# Substitutions in a nanobody designed against a cyanovirin-N-like protein

The starting design was a 120-residue nanobody directed at a cyanovirin-N-like protein from Dothideomycetes.

Target sequence: MSFSKSSHTIALSSDSFLSAKCRTCGGEWQDSSVRLNDFLGNEDGAFQLGDRDFSLTAKDAAIEQTEDCCVLKACLRKRDGSWQEASVELDAFISNQDGELCL

Starting nanobody: QVQLQESGGGLVQPGGSLRLSCAASGSISGLNVMGWYRQTPGNQRELVATISNRGLINYADSLKGRFTISRENAENTVYLQMNSLKPEDTAIYYCKYVLFLSARGWDDYWGQGTQVTVSS

The predicted pose of the binder on its target:
């Protein structure tokens, strides 16, 4: 199950830390966080899963949540020095496992 | 360990098409990303496309619309359909496999590469 449908108070801090209150199997809510820089990078202006430290070459990073998805957006620096608006759907690779954000 | 078997390269005329495949073996569970990178002599490897086992796809901007990545989950096989090929697409194409061990670590695996040559 995607984490955004079983979590609330979803926030991004320090441009890289994703936090949420995640529902446990017992129906309780547990604080959990992951550091996106540990597994998400910037490949020539696009988010790349399996890379690191996207925030070091990013600006205006923010979470946009809609009814069915939770999207990370930012302007990412390209190799030529220009900036590109980029987005990635966080529910595509982050899950809530018994109150804990996991890949 | 993961082993990668690439195939599908070769010589093709401009405007033609090729389909690359890369099969990963070694039995894998968990989040993983497969994809293709290419390299010309004297240059760094550049992204072509990636696809995760959960459907997250990324393309190099310049290749959108001509190249399509897809994945057969039952076979752990990724495909790159290359249409409307141009001489500038001539390169060695490398399969890459990323297996996530946790949120803090992953293993990378690269194929040996397959040559694609587009010439009249």
């Amino acid at each position: 199950m995607s984490f955004s449908k079983s979590s609330h108070t979803i926030a991004l801090s320090s441009d890289s830390f994703l936090s949420a209150k995640c529902r446990t199997c017992g129906g309780e809510w547990q604080d959990s966080s992951v550091r996106l820089n540990d597994f998400l990078g910037n490949e020539d202006g696009a988010f790349q899963l399996g890379d690191r430290d996207f925030s070091l070459t990013a600006k205006d990073a923010a979470i946009e949540q809609t009814e069915d998805c939770c999207v990370l957006k930012a302007c990412l620096r390209k190799r030529d020095g220009s900036w590109q608006e980029a987005s990635v759907e966080l529910d595509a690779f982050i899950s809530n496992q018994d109150g804990e954000l996991c890949l | 360990q993961v082993q990668l078997q690439e195939s599908g390269g070769g010589l093709v005329q401009p405007g033609g098409s090729l389909r690359l495949s890369c099969a990963a073996s070694g039995s894998i569970s968990g989040l993983n990303v497969m994809g293709w990178y290419r390299q010309t002599p004297g240059n760094q490897r550049e992204l072509v496309a990636t696809i995760s086992n959960r459907g997250l796809i990324n393309y190099a901007d310049s290749l959108k619309g001509r190249f399509t990545i897809s994945r057969e989950n039952a076979e752990n096989t990724v495909y790159l359909q290359m249409n409307s090929l141009k001489p500038e697409d001539t390169a060695i194409y490398y399969c890459k496999y990323v297996l996530f061990l946790s949120a803090r670590g992953w293993d990378d695996y690269w194929g040996q590469g397959t040559q694609v040559t587009v010439s009249s």

Residues are numbered sequentially along each chain, not by an antibody scheme. All structures and effects on binding were computed, not measured.

Binder L31 and V33 in CDR1, L56 in CDR2 and F100 in CDR3 gathered around target L49, within a hydrophobic patch that included target F93 and L103. Binder W106 lay along the target's G50–R52 loop. Binder N58 hydrogen-bonded to the target strand at F47 and Q48, and framework residue D61 formed a salt bridge with target K78.

## 1. F100K

Binder F100 packed against target L49, G50 and L103. The lysine mutant was a far poorer predicted binder, with no reliable pose. A charge was probably hard to accommodate on this nonpolar surface.

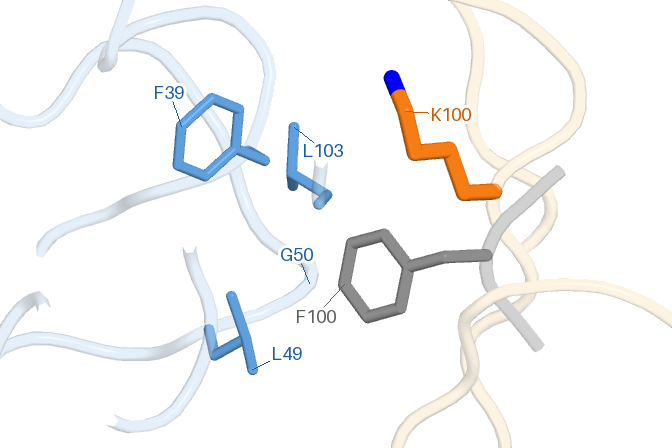
F100K beside target F39, L49, G50 and L103, with the old side chain gray, the new one orange and target residues blue. Each close-up shows one of several predicted models, with close polar atoms joined by dashes; a bond that most other predictions lack is treated as absent in the text.

## 2. S102A

Binder S102, in CDR3, only grazed target L103. Alanine was predicted to weaken binding. It made no stable contact, and neighboring binder A103 lost its packing against target F39 and L103, so the serine may have helped shape the loop.

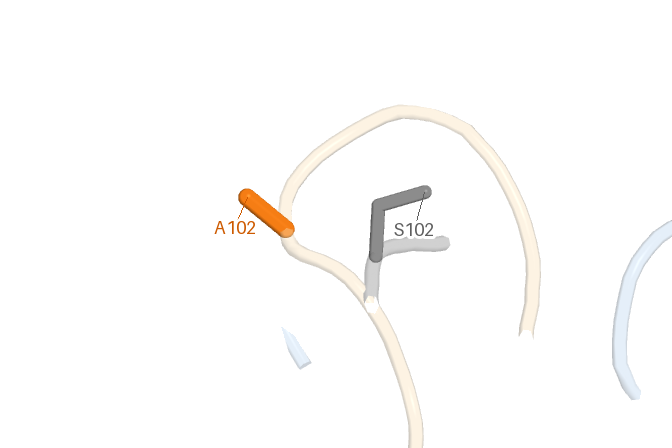
S102A, with no target residue near enough to be drawn.

## 3. L56V

Binder L56 touched target L49, V88, A92 and F93. The substitution was predicted to be neutral and was not kept. The shorter valine reached only F93, and binder N58 and D61 lost hydrogen bonds to target F47 and Q84, respectively. New packing of binder R54 against target A92 may have partly compensated.

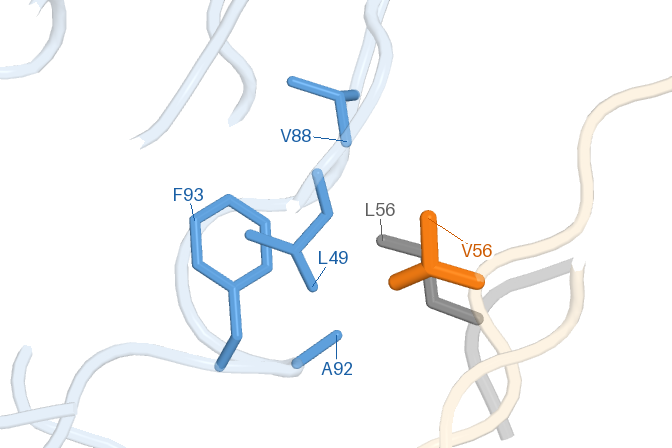
L56V with target L49, V88, A92 and F93.

## 4. R104K

Binder R104, in CDR3, hydrogen-bonded through its backbone to target R52. The mutant was predicted to bind more tightly and became the working design. Lysine kept both that bond and the positive charge, so the contacts did not explain the gain.

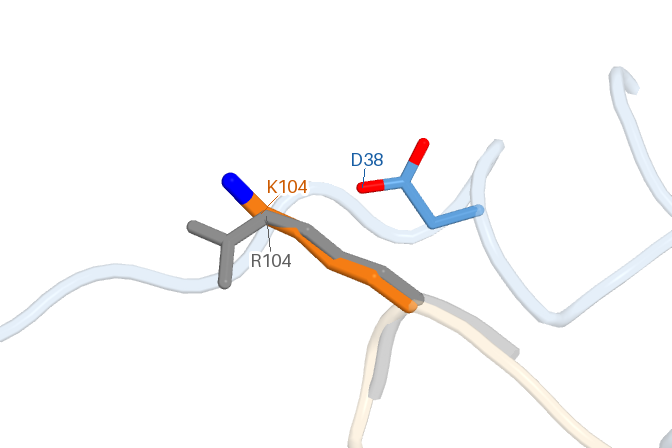
R104K with target D38.

## 5. R54V

In the working design, CDR2 residue R54 rested against target A92. The valine mutant ranked worse and was set aside. Valine also packed against A92, leaving no evident cause in the contacts.

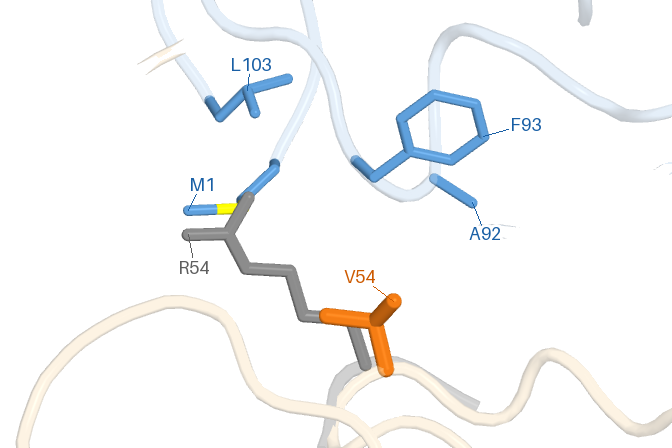
R54V with target M1, A92, F93 and L103.

## 6. F100I

Isoleucine replaced the binder phenylalanine that covered target L49, G50 and L103. This was predicted to be deleterious. I100 retained L49 and G50 but not L103, and binder L56 lost touch with target L49. The reduced packing may have been costly in this version of CDR3.

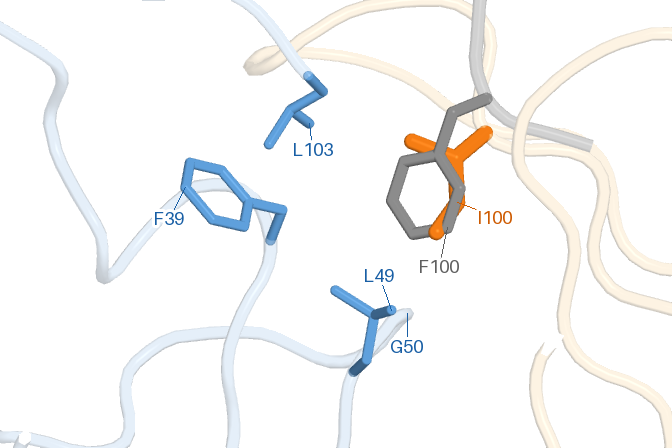
F100I with target F39, L49, G50 and L103.

## 7. R54Y

Binder R54, in contact with target A92, was changed to tyrosine. The mutant ranked far worse and could not be placed with confidence. A rigid ring may have fitted poorly beside this target helix.

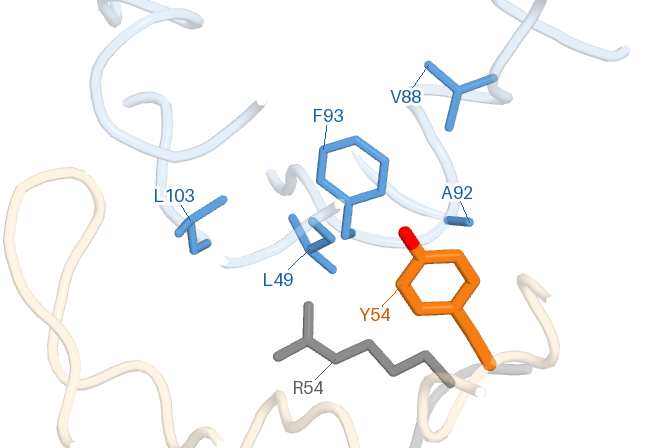
R54Y with target L49, V88, A92, F93 and L103.

## 8. A103L

Binder A103 sat against target F39 and L103. Enlarging it to leucine gave a poorer predicted binder. The leucine kept both contacts and added target V34 and C102, while binder L56 reached target A92 and binder K104 reached target D38. The extra bulk may have strained CDR3, since more contact brought no benefit.

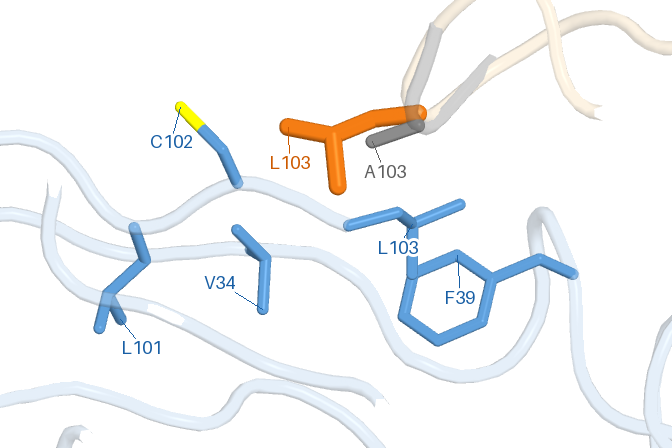
A103L with target V34, F39, L101, C102 and L103.

## 9. T50K

Binder T50, in CDR2, hydrogen-bonded to target Q48. Lysine was predicted to weaken binding greatly, and no dependable pose emerged. A long, charged side chain probably could not substitute for a short hydroxyl-bearing one so close to the target strand.

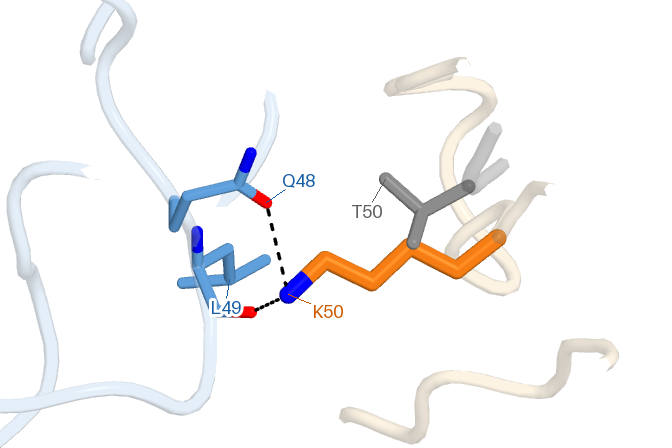
T50K with target Q48 and L49.

## 10. S102N+W106L

Binder S102 brushed target L103, while binder W106 packed against target F39, G50, D51 and R52. The pair was predicted to be neutral and was not carried forward. N102 had no lasting contact, but L106 kept all of the tryptophan's partners. Binder T50 and V98 gained packing against target Q48 and G50, respectively, and binder A103 lost target F39. These changes may have balanced out.

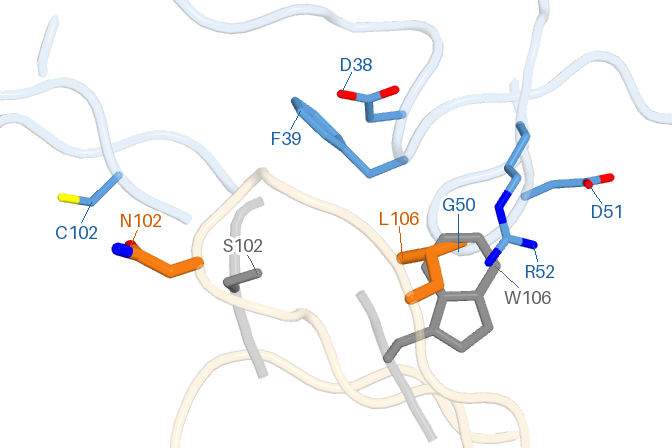
S102N+W106L with target D38, F39, G50, D51, R52 and C102.

## 11. F100I+W106L

Both CDR3 aromatics were replaced: F100, on target L49, G50 and L103, and W106, on target F39 and G50–R52. The mutant was a better predicted binder and became the working design, now R104K+F100I+W106L.

Binder I100 packed against target F39, L49 and G50, and L106 kept the tryptophan's partners. As in mutant 10, binder T50 and V98 gained packing against target Q48 and G50, and binder A103 lost target F39. F100I alone had ranked worse, so its value depended on position 106. The two smaller side chains may together have let CDR3 settle closer to the target.

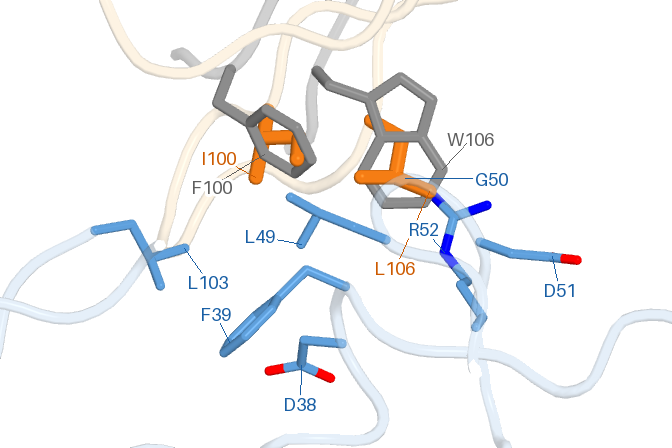
F100I+W106L with target D38, F39, L49, G50, D51, R52 and L103.

## 12. V98D+G105E

In CDR3, V98 packed against target G50, and G105 lightly touched target R52. The double mutant was predicted to bind far more weakly. D98 made only slight contact with G50, and E105 had no stable partner. Binder A103 regained target F39, but binder I100 lost it, L106 lost target D51, and R54 lost a hydrogen bond to the target F93 backbone. Burying an aspartate or losing glycine's flexibility could each have been responsible.

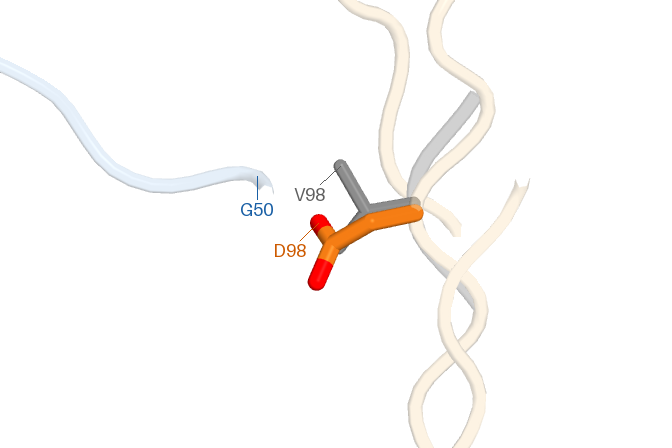
V98D with target G50.

## 13. V33I+L106S

Binder V33 touched target L49, and binder L106 covered target F39 and G50–R52. The mutant ranked far worse and had no credible pose. Serine may have removed needed nonpolar surface, or isoleucine may have crowded L49; the two effects could not be separated.

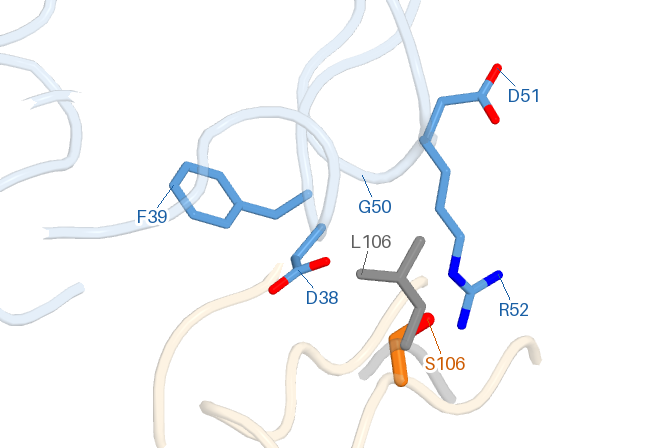
L106S with target D38, F39, G50, D51 and R52, the mutant overlaid on the earlier design's pose.

## 14. R54V

Valine was tried again at binder position 54, where arginine now hydrogen-bonded to the backbone of target F93. It was predicted to strengthen binding and joined the working design.

V54 only skimmed target A92 and F93. Binder N58 gained a hydrogen bond to the target F47 backbone, binder L31 and L56 lost target L103 and V88, respectively, and binder D61 came near the like-charged target D44. The contrast with mutant 5 suggested that, with CDR3 altered, a small residue here let CDR2 shift toward the target strand.

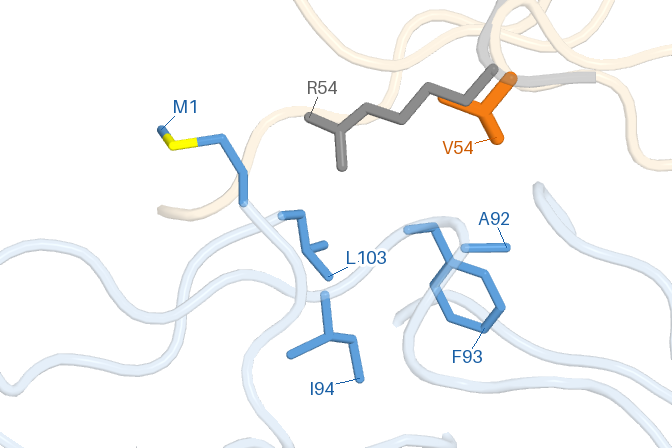
R54V with target M1, A92, F93, I94 and L103.

## 15. L106Q

Binder L106 lay across target F39, G50, D51 and R52. Glutamine was predicted to be deleterious. It hydrogen-bonded to the G50 backbone but packed only against that residue, and binder V98 lost its G50 contact. New packing by binder V54, L56 and K104 against target A92, V88 and D38, respectively, did not compensate. Broad nonpolar coverage of this loop appeared to matter more than a hydrogen bond.

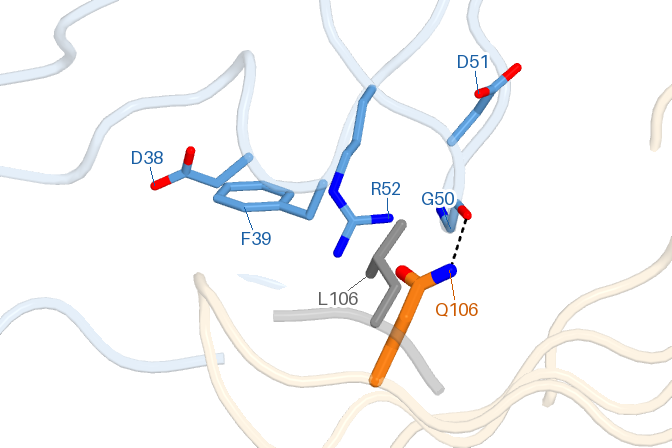
L106Q with target D38, F39, G50, D51 and R52.

## 16. V33M

Binder V33 packed against target L49. The methionine mutant was predicted to bind more weakly. Despite its length, M33 only grazed target Q48 and L49, suggesting that the compact valine fitted the space better.

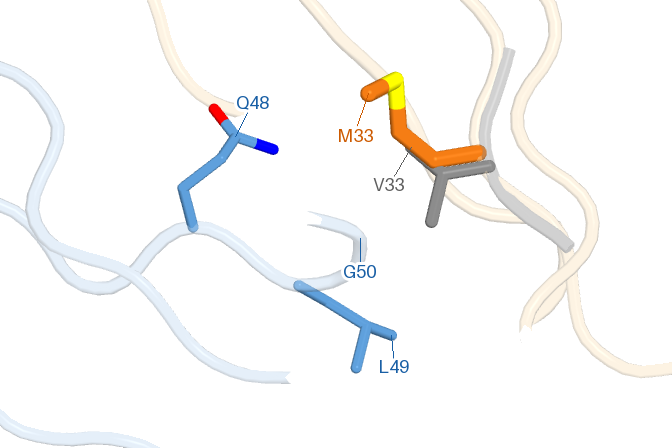
V33M with target Q48, L49 and G50.

## 17. N58D

Binder N58 hydrogen-bonded to target Q48 and to the backbone of target F47. The aspartate mutant was a far poorer predicted binder and yielded no convincing pose. Aspartate lacks the amide's hydrogen-bond donor, and its charge may have been repelled by nearby target E43.

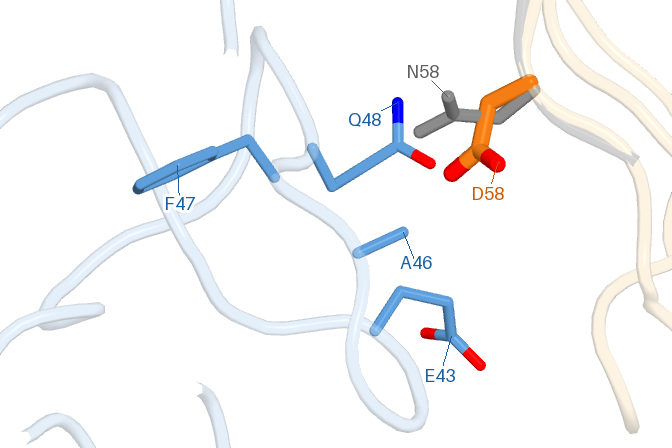
N58D with target E43, A46, F47 and Q48, the mutant overlaid on the earlier design's pose.

## Final design and what the predictions favored

The best design, mutant 14, carried R54V+F100I+R104K+W106L. It ranked far better than the start and had a confidently predicted interface.

Final nanobody: QVQLQESGGGLVQPGGSLRLSCAASGSISGLNVMGWYRQTPGNQRELVATISNVGLINYADSLKGRFTISRENAENTVYLQMNSLKPEDTAIYYCKYVLILSAKGLDDYWGQGTQVTVSS

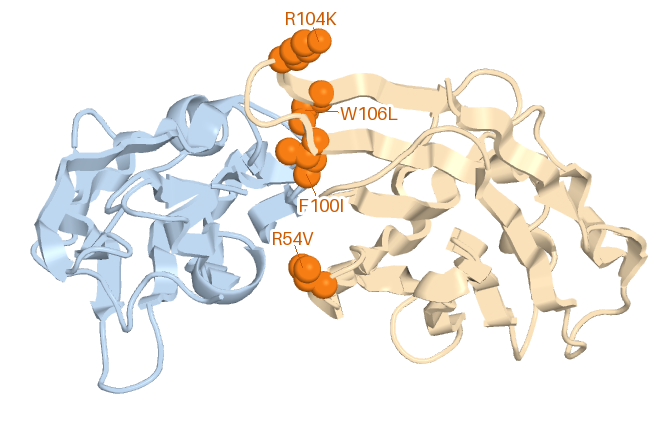
The final complex, with the target pale blue, the binder pale orange and side chains that differ from the start as orange spheres.

The predictions favored nonpolar side chains around target L49, G50 and F93, supplied by binder L31, V33, L56, V98 and I100. Leucine at binder position 106 covered target F39 and G50–R52 and did best paired with I100. Along target F47 and Q48, the preference was for short, neutral hydrogen-bonding residues, binder T50 and N58. Framework residues L47 and D61 met target E43 and K78, respectively, but were never varied.

Lysine was preferred to arginine at binder position 104, and valine at 54 helped only after CDR3 had changed. The predictions disfavored lysine at binder positions 50 and 100, aspartate at 58, the acidic pair at 98 and 105, and a polar residue at 106. They also disfavored tyrosine at 54 and extra bulk at 33 or 103, even where that bulk added contacts.